Engineer: The target is a carrier domain-containing protein from Paenibacillus: MISIRNQVEQFIYELMDRPPSAALHNRLVDNGFDSIMFIRLMVLIEKKYGIEIQDEFLIMENMSTIDEVVVFIQNYSQ

The starting antibody Fv, its heavy chain (HC) and light chain (LC) each numbered sequentially, is: VH: QVQLVQSGAEVKKPGASVKVSCKASGYTLTDLAIHWVRQAPGQGLEYMGWIFPSNGKKNYAQKFQGRVTMTRDTSISTVYMEVRRLRSDDTAVYYCATMGGEFNVWGQGTLVTVSS VL: DIVMTQSPSSLSASVGDRVTITCRASQNIDDDLHWYQHEPGKAPKLLIYAADNLAGGVTSRFSGSGSGTDFTLTISTLQPEDFATYYCLQVYSNPPTFGGGTKVDIK

Predicted structure:
Amino acid sequence: MISIRNQVEQFIYELMDRPPSAALHNRLVDNGFDSIMFIRLMVLIEKKYGIEIQDEFLIMENMSTIDEVVVFIQNYSQ
Amino acid sequence: QVQLVQSGAEVKKPGASVKVSCKASGYTLTDLAIHWVRQAPGQGLEYMGWIFPSNGKKNYAQKFQGRVTMTRDTSISTVYMEVRRLRSDDTAVYYCATMGGEFNVWGQGTLVTVSS
Amino acid sequence: DIVMTQSPSSLSASVGDRVTITCRASQNIDDDLHWYQHEPGKAPKLLIYAADNLAGGVTSRFSGSGSGTDFTLTISTLQPEDFATYYCLQVYSNPPTFGGGTKVDIK
């Protein structure tokens, strides 16, 4: 089973138009994310983990880094 | 443990095709991109392309456009790489791999020999 | 495609030597460069990712440096198990491309 961080990184690669082994910056905007890509990332997470993310967490300002997304998933799965 | 297990060695004639399988275990195939790399005898590593098994998104290096097809069968946790219209310089060991972040697992390699 | 030029193509060294291998990209690739070790008959092994990050389980004798177009892999104290061929791989843009490799032989 792959780690939550690896899964988030793979979803990010899936949404980007870059090789899926490129270095990722911790801040989502530094990888070229906008709010539309963030919503798509959240949808991929919902599908993978079988969760329903509340609207208040669908704002990139509240989860602006890969670390924050990983922590969010860890806490939500509890 | 995470593993990628490839199909066995093959001997082909010029003009034929080869389809190498790469079976994932220890994780869900759709979670990671699969990369393909080859090495011809006496030569360096050559990147061929990648596939996302989750949605079939893929990219082939220019040299292989039109001759390579990468596919997946998620029901058996397997990706395939097919090279068509084989030439003698396609003789190589072909590897599948995962790459990115902390995750770096390679298949054992598949020797494909193209000879007349 | 981005061309990766590695030098030297081969070198001979003794156990205990400091070994330096370079890789030059034909354009800026930021720090999107990985280093691999490859022994014949085995799969390649990731040593360094993103120019200077040591991969898990890799001895700290290996280090990487550089950004932009010029990159270096260093083996501080060469050991018998380090005799192999080393490759850089750029992952900045599609398609990823390998350098030509550097074979490190025992003197």

Analyst: All structures and binding effects here are computational predictions, with no experimental measurements behind them.

Engineer: True or false: LC Tyr92Asp would cost the binder some of its binding.

Analyst: False; predicted binding is retained. This CDR-L3 tyrosine only grazes target Arg18 and Pro19, and aspartate does the same, forming no salt bridge with the arginine. The starting design remains the running best.

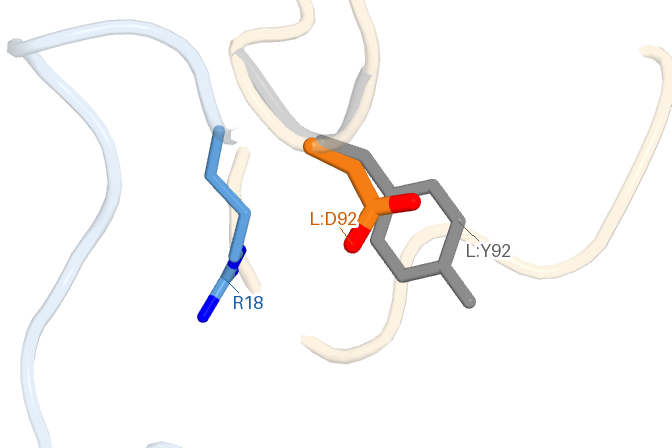
LC Tyr92Asp beside target Arg18, with the old side chain gray, the new one orange and the target blue. Only one of the repeated predictions is pictured each time, with dashes for its possible hydrogen bonds; the text follows the consensus of the predictions, so the two can differ.

Engineer: What's the verdict on HC Gly26Asn with HC Trp50Ala?

Analyst: Unfavourable, with far weaker predicted binding. HC Gly26 in CDR-H1 makes a backbone-to-backbone hydrogen bond with target Met1, and HC Trp50 in CDR-H2 rests against target Pro20. The variant cannot be placed reliably, so its contacts are unknown. Losing either glycine's flexibility or tryptophan's broad ring could matter, and neither substitution is kept.

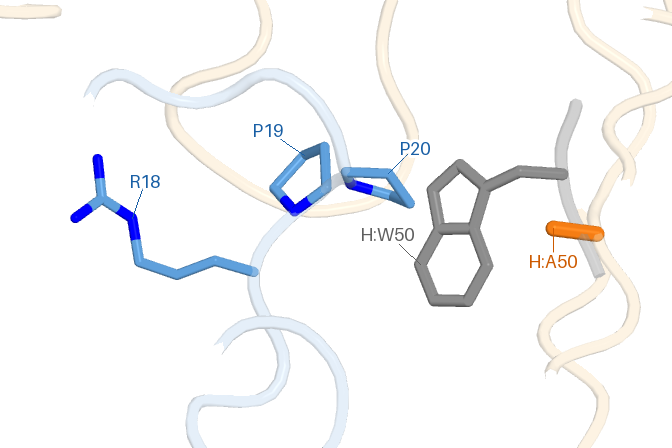
HC Trp50Ala with target Arg18, Pro19 and Pro20.

Engineer: What happens to binding with HC Ala33Pro and LC Pro96Val?

Analyst: It is predicted to go down, so both are dropped. In CDR-H1, HC Ala33 makes a backbone hydrogen bond to target Gln10. Proline, which has no amide hydrogen, contacts target Gln10 and Pro20 without that bond. LC Val96 in CDR-L3 keeps the contact with target Pro19, while HC Met99 loses target Ser21. The two substitutions' effects can't be separated here.

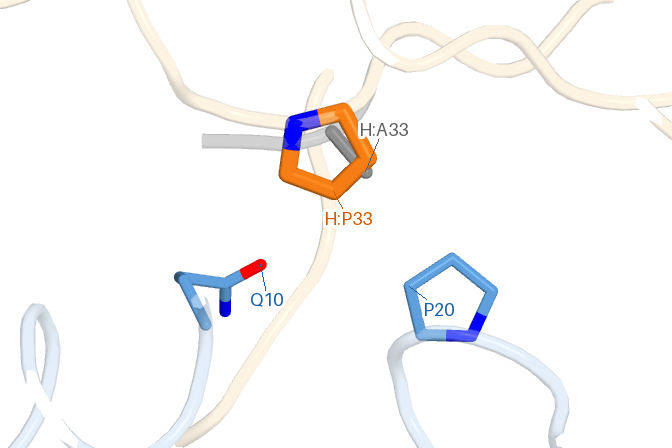
HC Ala33Pro with target Gln10 and Pro20.

Engineer: True or false: HC Gly100Asp with LC Asp32Asn would cost some binding.

Analyst: False; predicted binding rises greatly, making this the running best. HC Gly100 in CDR-H3 hardly reaches the target, whereas aspartate hydrogen-bonds to the amide-bearing target residues Asn6 and Gln10. In CDR-L1, LC Asn32 gives up a salt bridge with target Arg18, but keeps the bond to target Ala23's backbone and settles against that residue.

LC His34 also gains a bond to target Ser21, although HC Ala33 and HC Asn55 lose theirs to target Gln10 and Glu14. The new polar contacts plausibly outweigh the losses, but neither substitution can take sole credit.

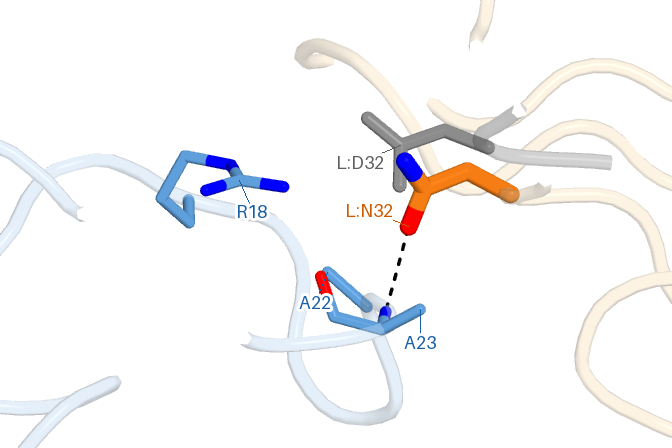
LC Asp32Asn with target Arg18, Ala22 and Ala23.

Engineer: What's the verdict on HC Asn55Asp with LC Asp31Phe?

Analyst: Unfavourable, with weaker modelled binding, so neither stays. HC position 55 in CDR-H2 goes from brushing target Glu14 to brushing Gln10. LC position 31 in CDR-L1 loses its faint contact with target Ala23, and the phenylalanine finds no lasting partner. Such marginal contacts don't explain the decline.

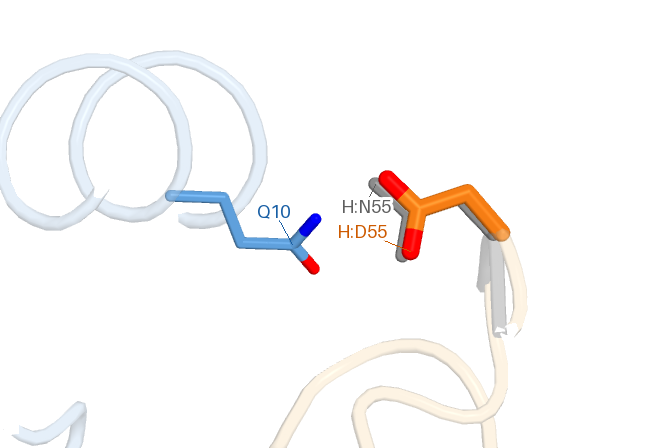
HC Asn55Asp near target Gln10, with the old binder laid onto the new pose.

Engineer: What happens to binding in the LC Val91Arg variant?

Analyst: It is expected to fall sharply, so valine stays. This CDR-L3 residue sits against target Ala22. Arginine instead contacts target Ser21 and bonds to the Pro20 backbone, while HC Asp100 loses both hydrogen bonds and HC Leu32 loses target Gln10. The long, charged side chain seems to shift the fit across the interface.

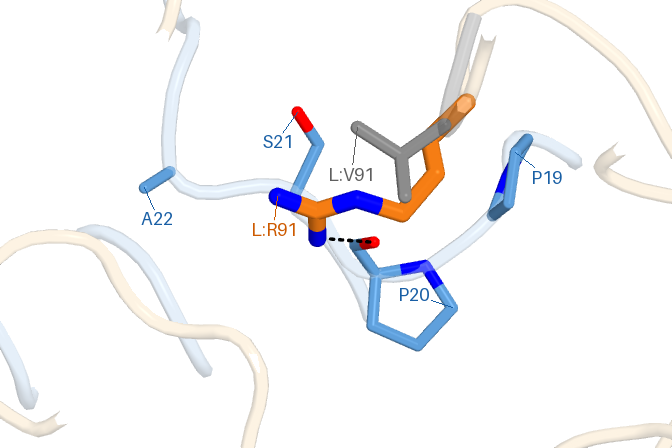
LC Val91Arg with target Pro19, Pro20, Ser21 and Ala22.

Engineer: True or false: HC Glu102Val would weaken binding.

Analyst: True, some predicted binding is lost, and glutamate stays. From CDR-H3, it hydrogen-bonds to target Ser3 and Asn6. Valine's short, nonpolar side chain can make neither bond and only skims Asn6, which probably accounts for the loss.

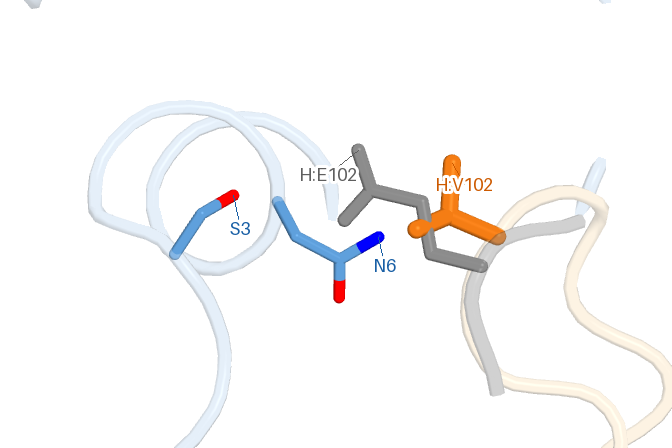
HC Glu102Val with target Ser3 and Asn6.

Engineer: What's the verdict on HC Asp31Glu?

Analyst: Neutral. Computed binding is about the same. Either acid at this CDR-H1 position lies against target Ile2 and forms a salt bridge with target Lys48, so the extra length appears tolerated. Elsewhere, HC Lys57 gains a bond to target Tyr13's backbone and HC Asp100 loses its bond to target Gln10. The running best keeps aspartate.

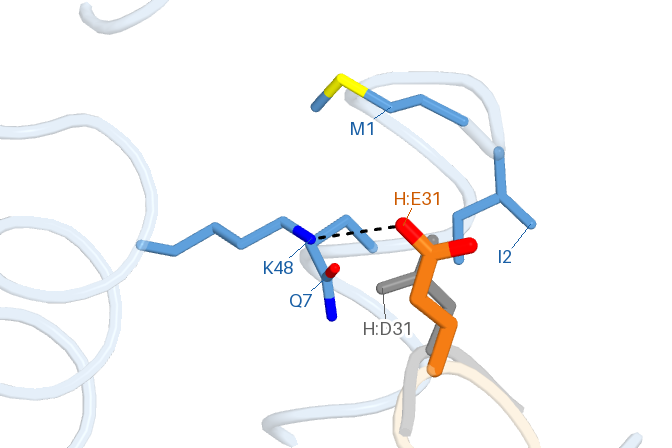
HC Asp31Glu with target Met1, Ile2, Gln7 and Lys48.

Engineer: What happens to binding with LC Tyr92Met?

Analyst: It is predicted to stay put. Methionine, like tyrosine, remains at the fringe of target Arg18 and Pro19, so a flexible hydrophobic chain apparently finds little to grip. The substitution isn't carried forward.

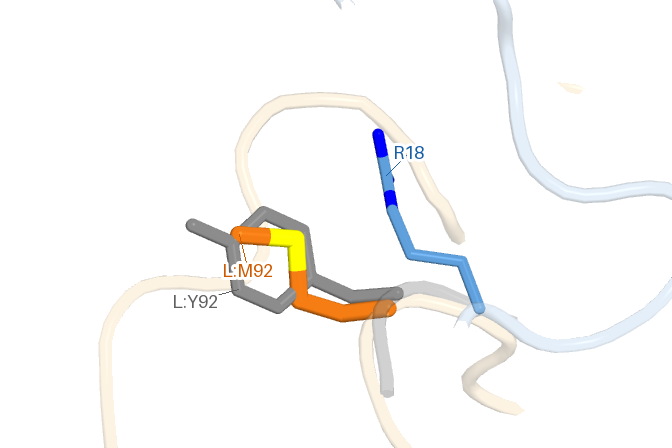
LC Tyr92Met beside target Arg18.

Engineer: True or false: LC Asn32Thr would cost some binding.

Analyst: True, and the predicted loss is large, so asparagine stays. Threonine still touches target Ala23 but no longer bonds to its backbone, perhaps because the hydroxyl has less reach than the amide. LC His34 loses a bond to target Ser21, and HC Asp100 loses its bond to target Gln10 and sits near the like-charged target Glu9.

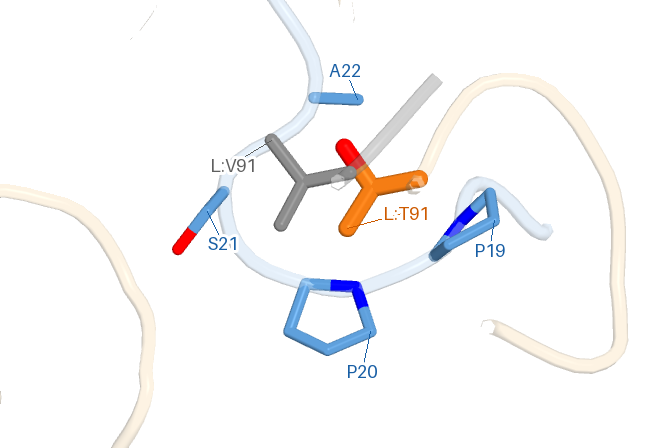
LC Val91Thr with target Pro19, Pro20, Ser21 and Ala22.

Engineer: What's the verdict on HC Trp50Gly with LC Val91Thr, the design that comes just before LC Asn32Thr and starts from the same running best?

Analyst: Unfavourable, with far weaker predicted binding, so both are dropped. Glycine leaves no side chain to cover target Pro20, and HC Ala33 and HC Phe52 also lose that proline. LC Thr91 contacts target Pro19 and Pro20 in place of Ala22. Both designs that remove HC Trp50 fare badly, suggesting its ring matters, but neither isolates it.

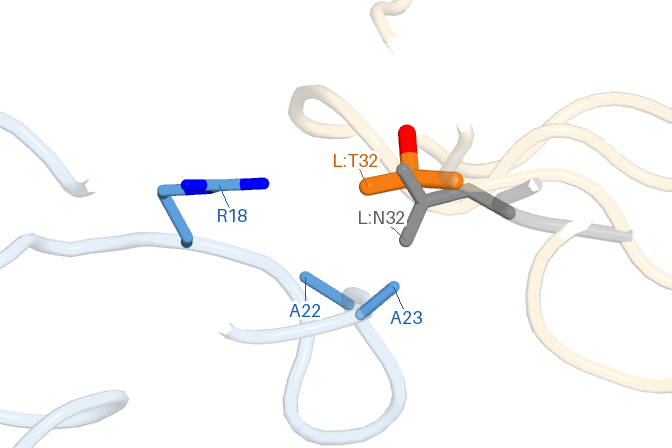
LC Asn32Thr with target Arg18, Ala22 and Ala23.

Engineer: What happens to binding in the HC Asp31Phe variant?

Analyst: It is predicted to drop steeply, so aspartate stays. Phenylalanine touches target Ile2, Gln7 and Lys48 but cannot form the salt bridge. HC Asp100 also loses both hydrogen bonds and lies near target Glu9. Since glutamate is tolerated at HC position 31, negative charge seems more useful there than added packing.

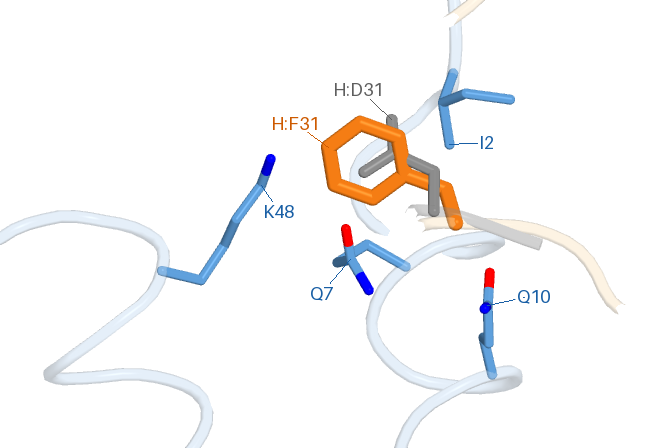
HC Asp31Phe with target Ile2, Gln7, Gln10 and Lys48.

Engineer: True or false: LC Tyr92Asn would weaken binding.

Analyst: False; modelled binding holds about level. The new residue bonds through its backbone to target Arg18, while LC Asn32 loses its packing against target Ala23. With aspartate and methionine also neutral, this side chain appears to matter little. Tyrosine stays.

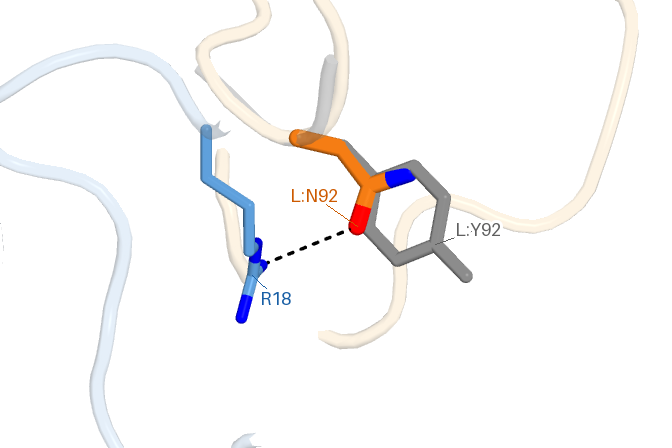
LC Tyr92Asn beside target Arg18.

Engineer: What's the verdict on HC Leu32Tyr?

Analyst: Favourable: predicted binding improves, and this becomes the running best. In CDR-H1, tyrosine preserves leucine's packing against target Ile2 and Gln10 and adds a hydrogen bond to target Asn6. In exchange, HC Asp100 loses its bond to Asn6, HC Glu102 its bond to target Ser3, and HC Phe103 its contact with Ile2. A ring with a polar tip seems to suit this partly hydrophobic, partly polar patch.

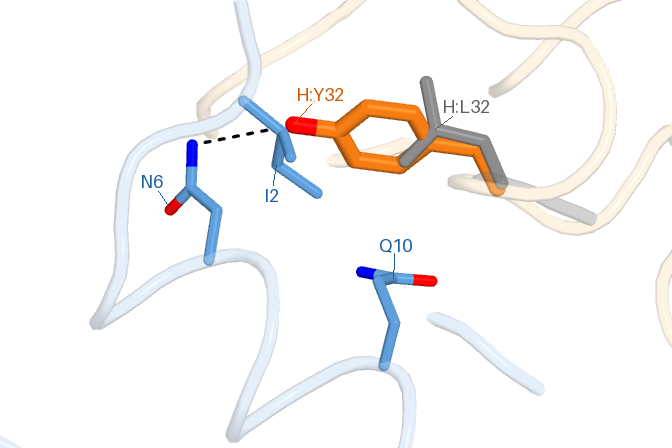
HC Leu32Tyr with target Ile2, Asn6 and Gln10.

Engineer: What happens to binding with LC Asp30Glu and LC Pro96Val?

Analyst: It is expected to stay much the same, so neither is adopted. LC Asp30 in CDR-L1 has no stable partner, whereas the longer glutamate bonds to target His25. LC Val96 touches target Pro19 as proline does. Bonds from LC Asn32 to target Arg18 and from LC His34 to target Ser21's backbone disappear, possibly offsetting the gain.

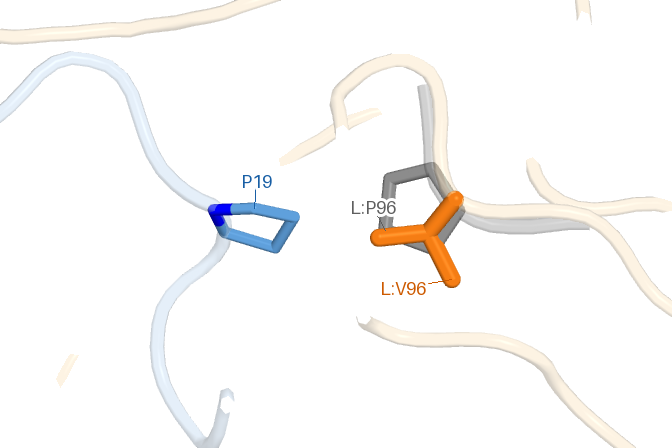
LC Pro96Val beside target Pro19.

Engineer: Which design is best overall?

Analyst: The one carrying HC Leu32Tyr, HC Gly100Asp and LC Asp32Asn. It is predicted to bind far better than the start, with a confidently modelled interface. Its sequence is: VH: QVQLVQSGAEVKKPGASVKVSCKASGYTLTDYAIHWVRQAPGQGLEYMGWIFPSNGKKNYAQKFQGRVTMTRDTSISTVYMEVRRLRSDDTAVYYCATMDGEFNVWGQGTLVTVSS VL: DIVMTQSPSSLSASVGDRVTITCRASQNIDDNLHWYQHEPGKAPKLLIYAADNLAGGVTSRFSGSGSGTDFTLTISTLQPEDFATYYCLQVYSNPPTFGGGTKVDIK

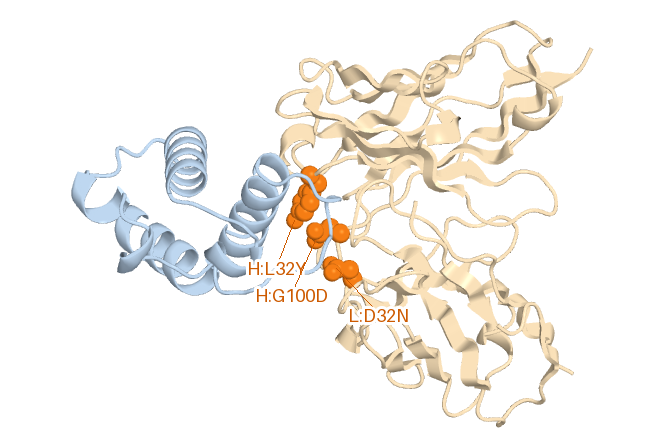
The whole final complex, with the target pale blue, the binder pale orange and side chains that differ from the start as orange spheres.

Engineer: What does this target want from a binder?

Analyst: Around target Ile2, Asn6 and Gln10, the predictions favour packing combined with hydrogen bonds: tyrosine at HC 32, aspartate at HC 100 and glutamate over valine at HC 102. They also favour an acid at HC 31, facing target Lys48.

Target Pro20 is held by HC Ala33 and the rings of HC His35, Trp50 and Phe52, while HC Ser54 and Lys57 bond to target Glu14. Along the target loop from Arg18 to Ala23, the preferred arrangement has a compact valine at LC 91, with LC Asn32 and His34 bonding to the backbone. LC 92 tolerates varied side chains.

The predictions argue against arginine at LC 91, threonine at LC 32 and phenylalanine at HC 31. Removing HC Trp50 or putting proline at HC 33 also looks risky, though that evidence comes only from paired substitutions.